The target is the damage-inducible protein DinB, from the Bacteroidota/Chlorobiota group.

Target sequence: MKMNTRSDDWFIQLLQYGNWQFDRIYGALQQTNLLDHERVKLLVPHITRSRFMWHSRCTKVEHEQSVTLLPVADTPRQFTYATQLWVDYLTGLDAGIFEIMILYTDAKGNHHHTPLCDIIEQVVNHSTHHLGELVRLIRISGGEPPQTDFIAFSHIYHKEQ

Starting minibinder sequence: MTLEEVIEIFKKFKAEVTPNEKYSAIIVKHKGIRYQLSYPKDKKGVSPDEVKDLLEFMIKALK

Structure prediction before any mutation:
């Protein structure tokens, strides 16, 4: 079994987990007829936009998806596309993730110098936080929430390596 | 700011300053850390305010 020994491989796994988690929860929302629910229409586009926004902050590449909330139906495809943008960025780096600091300016004009690893943790933890509310919504609506623990993804990820 | 201007600013820190052509960025490498100063493709270089912010951070770290 090949272990992730590079920092970029670890963070790529984490970003791919976030996408896997999103897809499974989105599918359950669809199966329980919850895609029109007000919380879903708020949170699902919000976490999708945030994934693009942080990529733009790191690369200064502009994305329409970082400033515009998408229709819910478009979010699975766009969330996957954002994940691909992140993976492409990380695989193109000439240093380990722990060695990289990002300098960016936020919408208020404040300057930040933030470890890239912390930005990636923010991207994935932020979506996991909001997806947890949607897991609860599925349960109270009579649906069965999917398995989305990171360790379940880890078993899939390393088996396919 | 241009690559040459950034080189001059960070000269006293024994920092390596290089371009990154893939991402339209200037990299300031110091003590194993790469500070990525990305800029939009239509700009002539990095934000002077972001460079100033990094400089102030690195001066404080020397204390």
């Amino acid at each position: 079994m090949k272990m992730n020994t590079r920092s970029d491989d670890w963070f790529i796994q984490l970003l791919q987990y976030g996408n896997w988690q999103f897809d499974r929860i989105y599918g359950a929302l669809q199966q329980t007829n919850l895609l029109d629910h007000e919380r879903v229409k708020l949170l699902v586009p919000h976490i999708t936009r945030s994934r693009f926004m942080w990529h733009s902050r790191c690369t200064k590449v502009e994305h329409e998806q970082s400033v515009t909330l998408l229709p819910v139906a478009d979010t699975p495809r766009q969330f996957t596309y954002a994940t691909q943008l992140w993976v492409d960025y990380l695989t193109g780096l000439d240093a380990g993730i722990f060695e990289i600091m990002i300098l960016y300016t936020d919408a208020k004009g404040n300057h930040h110098h933030t470890p890239l690893c912390d930005i990636i943790e923010q991207v994935v933890n932020h979506s996991t936080h909001h997806l947890g509310e949607l897991v609860r919504l599925i349960r109270i609506s009579g649906g069965e929430p999917p398995q989305t623990d990171f360790i379940a993804f880890s078993h899939i990820y390393h088996k396919e390596q | 700011m241009t690559l040459e201007e950034v080189i001059e600013i960070f000269k006293k820190f024994k920092a390596e300053v290089t371009p990154n052509e893939k991402y339209s960025a200037i990299i300031v490498k110091h003590k194993g850390i790469r500070y990525q100063l990305s800029y939009p493709k239509d700009k002539k270089g990095v934000s002077p305010d972001e460079v100033k912010d990094l400089l102030e951070f690195m001066i404080k770290a020397l204390k």

Every binding outcome here is calculated from a predicted structure, and nothing is measured.

## Design 1: R34P

Problem: Binder residue R34 sits in strand 3. What happens when it becomes proline?

Solution: R34P is predicted to bind more weakly. Arginine forms a salt bridge with target D94 and backbone hydrogen bonds with target E99 and M101. Proline packs nearby but keeps only the M101 bond, and binder Q36 and S38 lose backbone bonds too. Having no backbone NH, proline probably disrupts the pairing between binder and target strands.

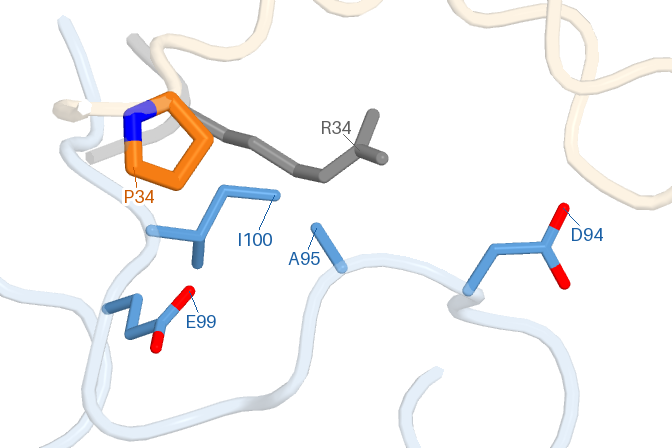
R34P, with the old side chain in gray, the new one in orange, and target D94, A95, E99 and I100 in blue. In every panel, a dashed line is a polar contact in that particular model; the text follows the consensus of the predictions, so the two can differ.

## Design 2: P19I

Problem: How does P19I, in the binder's first strand, compare with the starting design?

Solution: The calculation disfavors it. P19 has no steady contact with the target, yet with isoleucine the binder cannot be placed reliably. Contacts do not explain this, though proline's rigidity may help shape the binder.

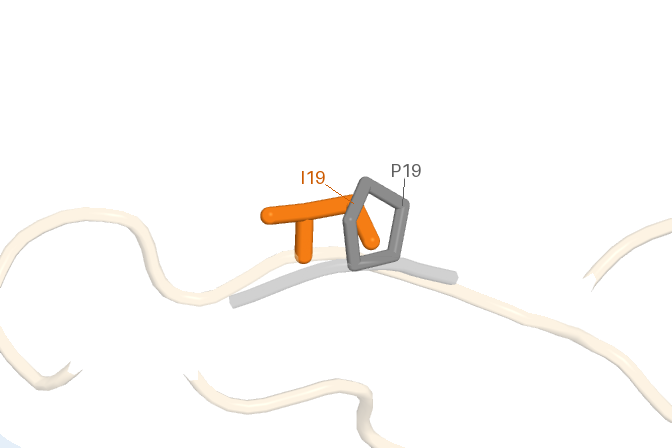
P19I, with no target residue close enough to be drawn.

## Design 3: E50F

Problem: E50F trades an acid for an aromatic ring in binder helix 2. What follows?

Solution: This design is expected to be a weaker binder. Glutamate makes a salt bridge with target K60 and a hydrogen bond with target T105. Phenylalanine's side chain can make neither, which may be why the modelled complex becomes uncertain.

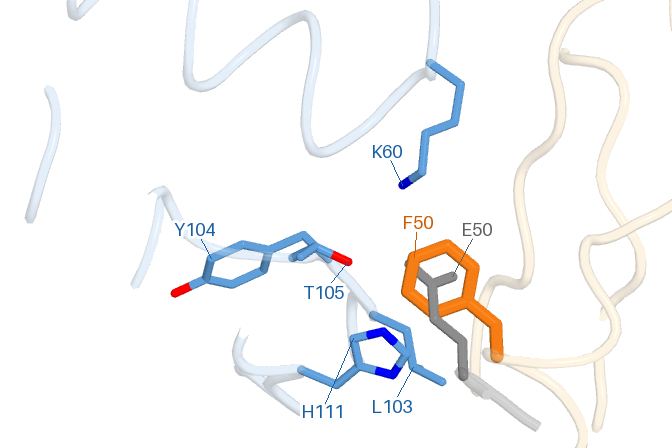
E50F beside target K60, L103, Y104, T105 and H111.

## Design 4: L54V

Problem: What does L54V, which shortens a hydrophobic side chain in binder helix 2, do?

Solution: Predicted binding is much weaker. Leucine rests against target L103, while the valine design finds no dependable position on the target. Valine has less reach and suits helices less well, and either could matter.

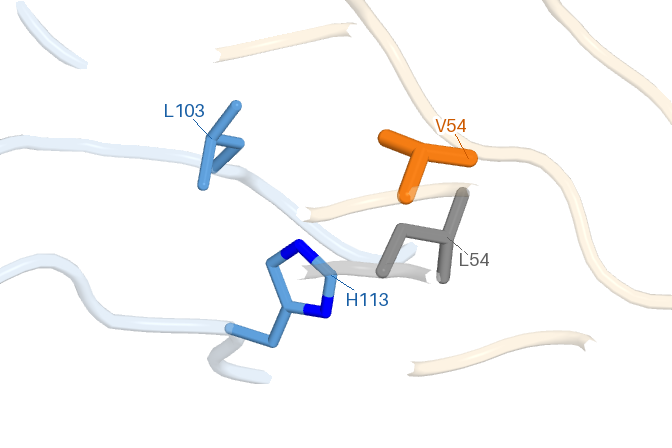
L54V with target L103 and H113.

## Design 5: L37M

Problem: L37M puts a flexible, unbranched side chain in binder strand 3. How does it fare?

Solution: It is strongly disfavored by the calculation. L37 also lies against target L103, and methionine leaves the binding arrangement in doubt. Both side chains are hydrophobic, so leucine's shape seems to count.

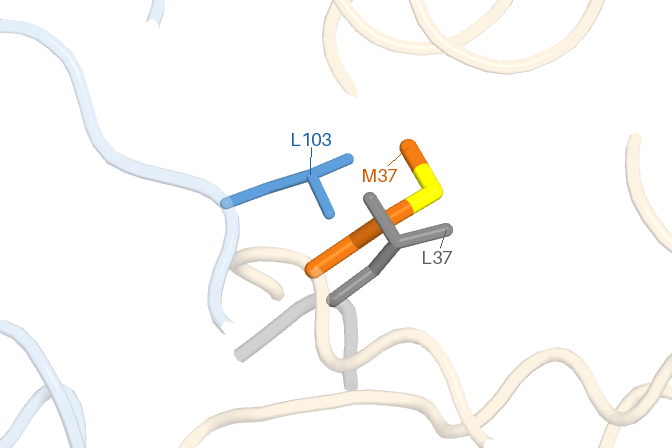
L37M next to target L103.

## Design 6: D53N

Problem: In binder helix 2, D53N removes a charge while keeping nearly the same shape. What is the effect?

Solution: The design is predicted to bind far more weakly. Aspartate sits against target H111 and H113, and no convincing complex emerges with asparagine. For a side chain this small, negative charge may help beside the histidines.

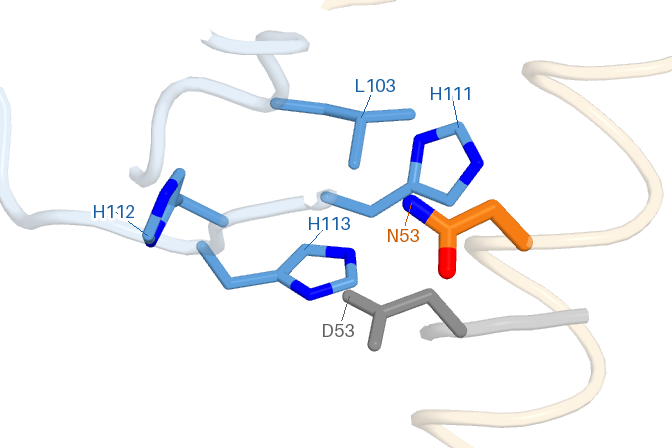
D53N with target L103, H111, H112 and H113.

## Design 7: D53E

Problem: What about D53E, which keeps the binder's charge and lengthens the side chain by one carbon?

Solution: A much weaker binder is expected. Aspartate's contacts with target H111 and H113 give way to an uncertain placement. Charge alone is apparently not enough, and the longer chain may hold its carboxylate in a less suitable spot.

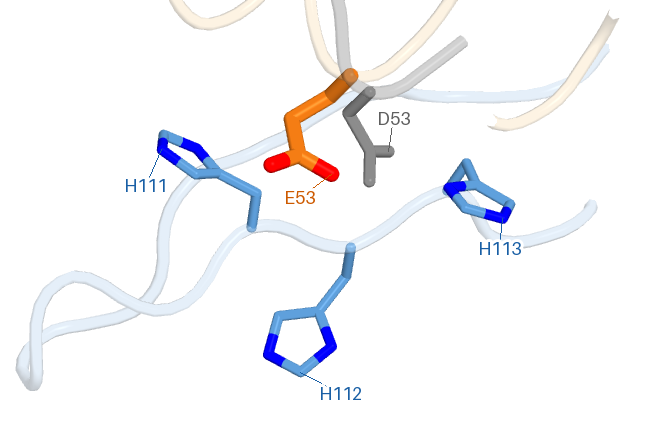
D53E near target H111, H112 and H113.

## Design 8: L37Y

Problem: How does binder strand 3 respond to the aromatic ring of L37Y?

Solution: The calculation heavily disfavors this mutation. Where leucine meets target L103, tyrosine yields no trustworthy arrangement. Together with L37M, this suggests that the position prefers a compact, branched hydrophobic side chain.

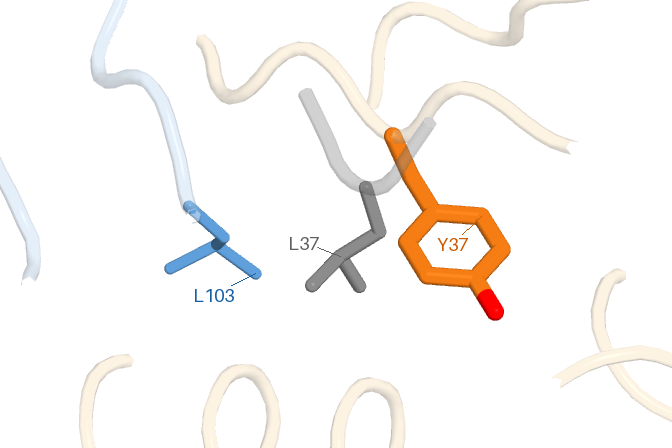
L37Y beside target L103.

## Design 9: E50R

Problem: E50R reverses a charge in binder helix 2. Which way does the prediction move?

Solution: It moves toward much weaker binding, and the binder's position becomes unclear. Arginine cannot replace glutamate's salt bridge with target K60 and may repel that lysine. This would fit a larger penalty than neutral phenylalanine incurs.

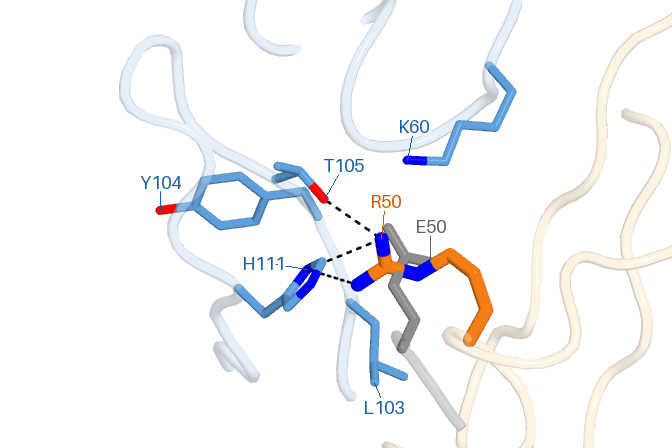
E50R with target K60, L103, Y104, T105 and H111.

## Design 10: D53Y

Problem: D53Y places a large aromatic side chain in binder helix 2. How does it compare with the starting design, still the best design so far?

Solution: D53Y is predicted to bind much more tightly and is carried forward. Tyrosine keeps aspartate's contacts with target H111 and H113, extends to L103 and H112, and hydrogen bonds to both the backbone and side chain of H113. The gain comes even though binder R34 loses its salt bridge with target D94 in this model. A broad ring with a polar tip seems to suit this partly hydrophobic, partly polar patch, offering packing that asparagine and glutamate cannot.

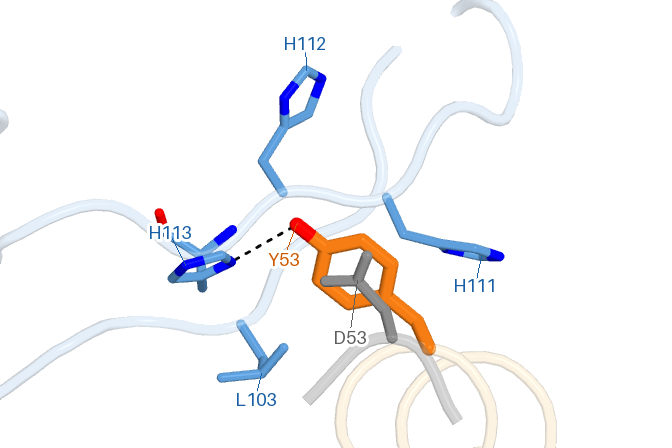
D53Y among target L103, H111, H112 and H113.

## Design 11: F57H

Problem: With Y53 in place, what comes of F57H, one turn along the same binder helix?

Solution: It is expected to be a weaker binder than the best design so far. Either ring lies against target H113, but the smaller, more polar histidine may pack less well. Elsewhere, binder Y23 gains a hydrogen bond to the backbone of target D88 and leaves target T59, while binder R34 loses contact with target A95.

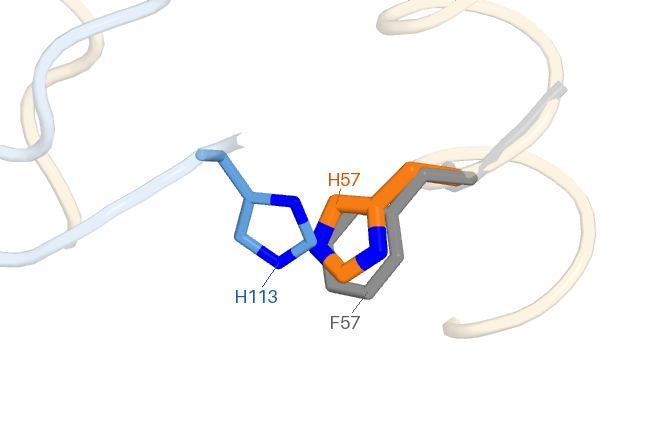
F57H next to target H113.

## Design 12: Y35R

Problem: Y35R exchanges a ring for a long, charged side chain in binder strand 3. What is the result?

Solution: Binding is predicted to be far weaker. Tyrosine covers target M101 and L103, whereas the arginine design has no well-defined place on the target. Those hydrophobic residues probably make poor neighbors for a charge.

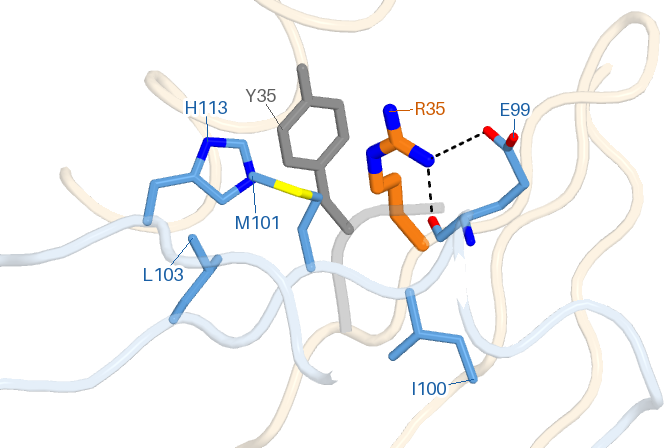
Y35R with target E99, I100, M101, L103 and H113.

## Design 13: K11E

Problem: What does the charge reversal K11E do in binder helix 1?

Solution: Predicted binding is essentially unchanged, and the mutation is not kept. Neither lysine nor glutamate touches the target consistently. Binder Y23 loses its contact with target T59, at no apparent cost.

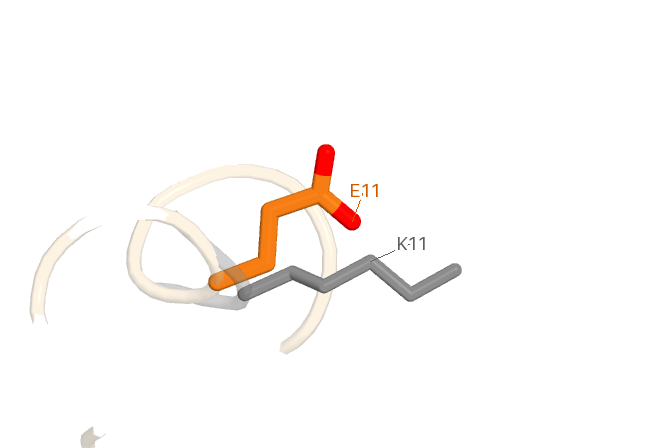
K11E, with no target residue near enough to be shown.

## Design 14: Y23V

Problem: Y23V replaces an aromatic residue in a binder loop with a small, branched one. How does the design fare?

Solution: It is expected to be a stronger binder, so Y23V joins D53Y in the best design so far. Tyrosine contacts target T59 and Y89, while valine settles against Y89, G92 and L93. Binder N20 also gains a hydrogen bond to the backbone of target G92, and binder R34 reaches target I100. The smaller side chain may let the loop fit more closely around the end of this target helix.

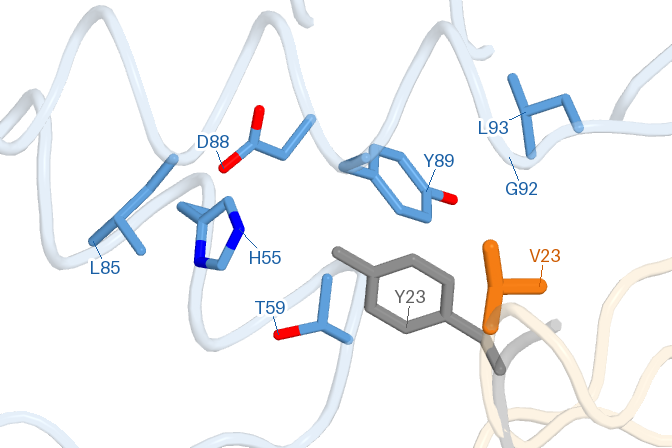
Y23V with nearby target residues including T59, Y89, G92 and L93.

## Design 15: T18K

Problem: T18K adds a positive charge to binder strand 1. What happens?

Solution: The calculation disfavors it. Threonine has no lasting target contact, and lysine forms a salt bridge with target D94. However, binder R34 loses its packing with target A95 and its backbone bond with target E99, and binder E50 loses its bond to the backbone of target T105. These losses may outweigh both the new bridge and added packing between binder Q36 and target Y89.

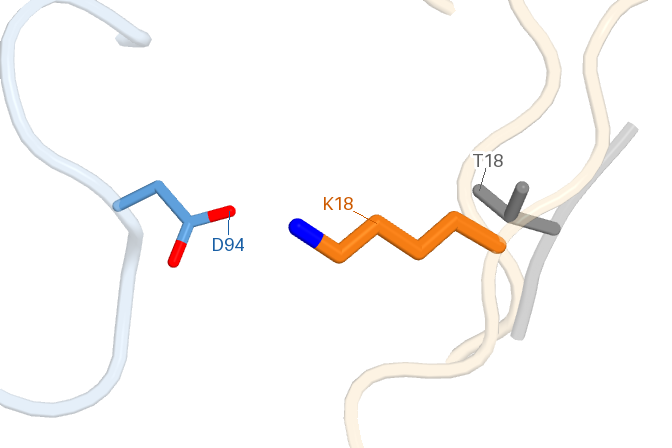
T18K beside target D94.

## Design 16: F57H

Problem: How does F57H, in helix 2, behave in a binder carrying both V23 and Y53?

Solution: Once more it is predicted to bind more weakly. Histidine preserves the contact with target H113, and binder Q36 gains packing with target Y89, so no lost contact explains the drop. The same result in two backgrounds suggests a preference for the more hydrophobic ring.

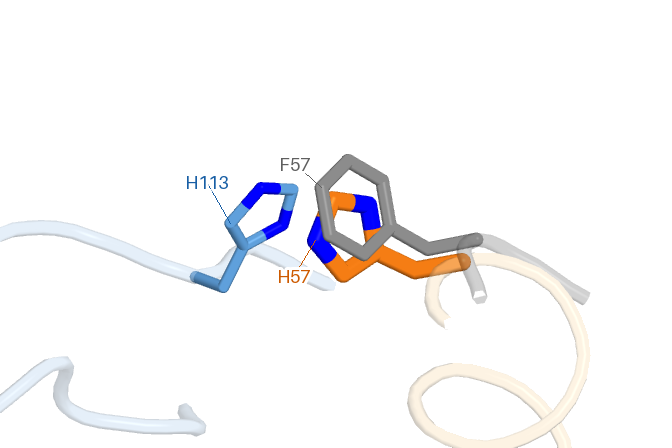
F57H with target H113.

## Design 17: R34L

Problem: R34L makes a charged position in binder strand 3 hydrophobic. What is the outcome?

Solution: A weaker binder is expected. In the best design so far, arginine again forms its salt bridge with target D94. Leucine packs against target I97 and I100 but gives up that bridge, the A95 contact and the backbone bond with E99. Binder I27 and Q36 gain packing, yet Y35 and Q36 lose their links to target L103. As with proline, nonpolar contacts seem not to repay a lost salt bridge and reduced strand pairing.

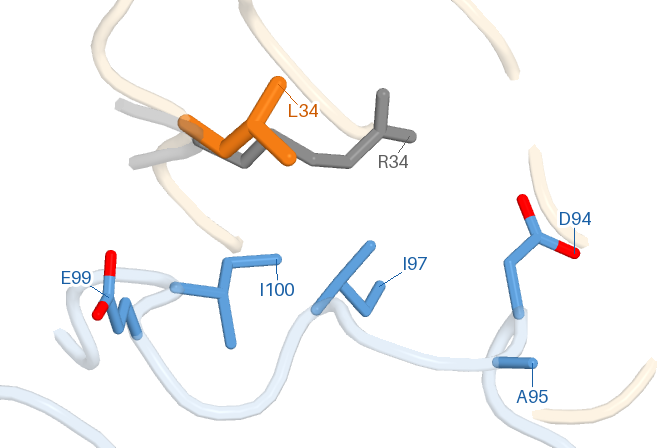
R34L with target D94, A95, I97, E99 and I100.

## Design 18: D49S

Problem: What follows when D49S removes a negative charge from binder helix 2?

Solution: The calculation has no clear preference, and D49 stays. Aspartate and serine both only graze target H111, so this side chain probably contributes little to the interface.

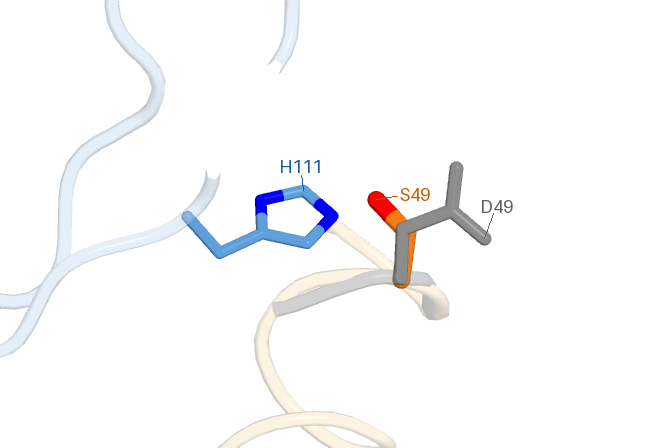
D49S near target H111.

## Design 19: L3P

Problem: L3P introduces proline near the start of binder helix 1. How does it compare?

Solution: It is predicted to bind more weakly. Neither residue makes steady contact with the target, so the effect appears indirect, perhaps through altered packing within the binder. Binder I27, R34 and Q36 pick up contacts, but R34 loses target A95 and its backbone bond with target E99, and binder Y35 parts from target L103.

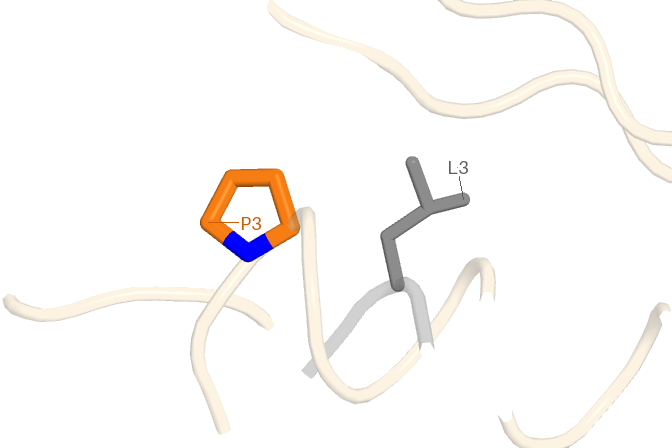
L3P, with no target residue within drawing range.

## What this target wants from a binder

The best design overall carries Y23V and D53Y. Its interface is modelled with confidence, and it is predicted to bind much more tightly than the starting design.

Final sequence: MTLEEVIEIFKKFKAEVTPNEKVSAIIVKHKGIRYQLSYPKDKKGVSPDEVKYLLEFMIKALK

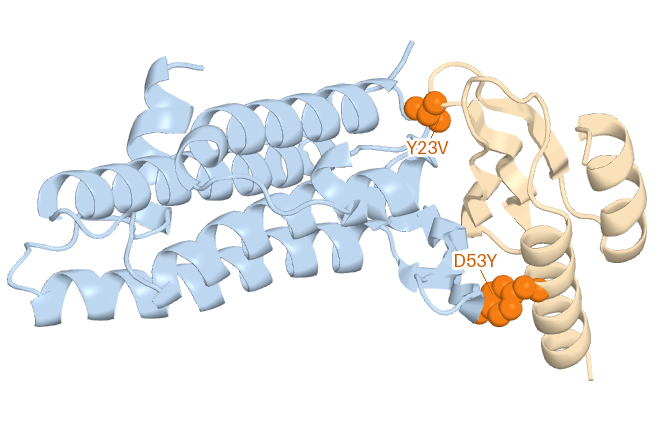
The whole final complex, with the target in pale blue, the binder in pale orange, and the side chains changed by Y23V and D53Y as orange spheres.

The predictions favor a binder whose strand 3 pairs with the target's strand, through backbone bonds from binder R34 and Q36 to target E99, M101 and L103. Arginine at 34 adds a salt bridge with target D94, and glutamine at 36 a hydrogen bond with target Y89. Binder I33, Y35 and L37 cover the hydrophobic patch at target M101 and L103, with tyrosine preferred to arginine at 35 and leucine to either replacement at 37.

In binder helix 2, they favor glutamate at 50 for target K60 and T105, leucine at 54, and phenylalanine at 57 against target H113. The largest predicted gain comes from tyrosine at 53, which combines packing and hydrogen bonding at the target's run of histidines. In the loop, a small hydrophobic valine at 23 suits target Y89, G92 and L93.

The calculation argues against interrupting the strand pairing, placing positive charge at binder positions 18, 35 or 50, and assuming that conservative mutations such as L37M, D53E or L54V are harmless. Away from the main contacts, it tolerates K11E and D49S but favors keeping binder L3 and P19, even though neither steadily touches the target.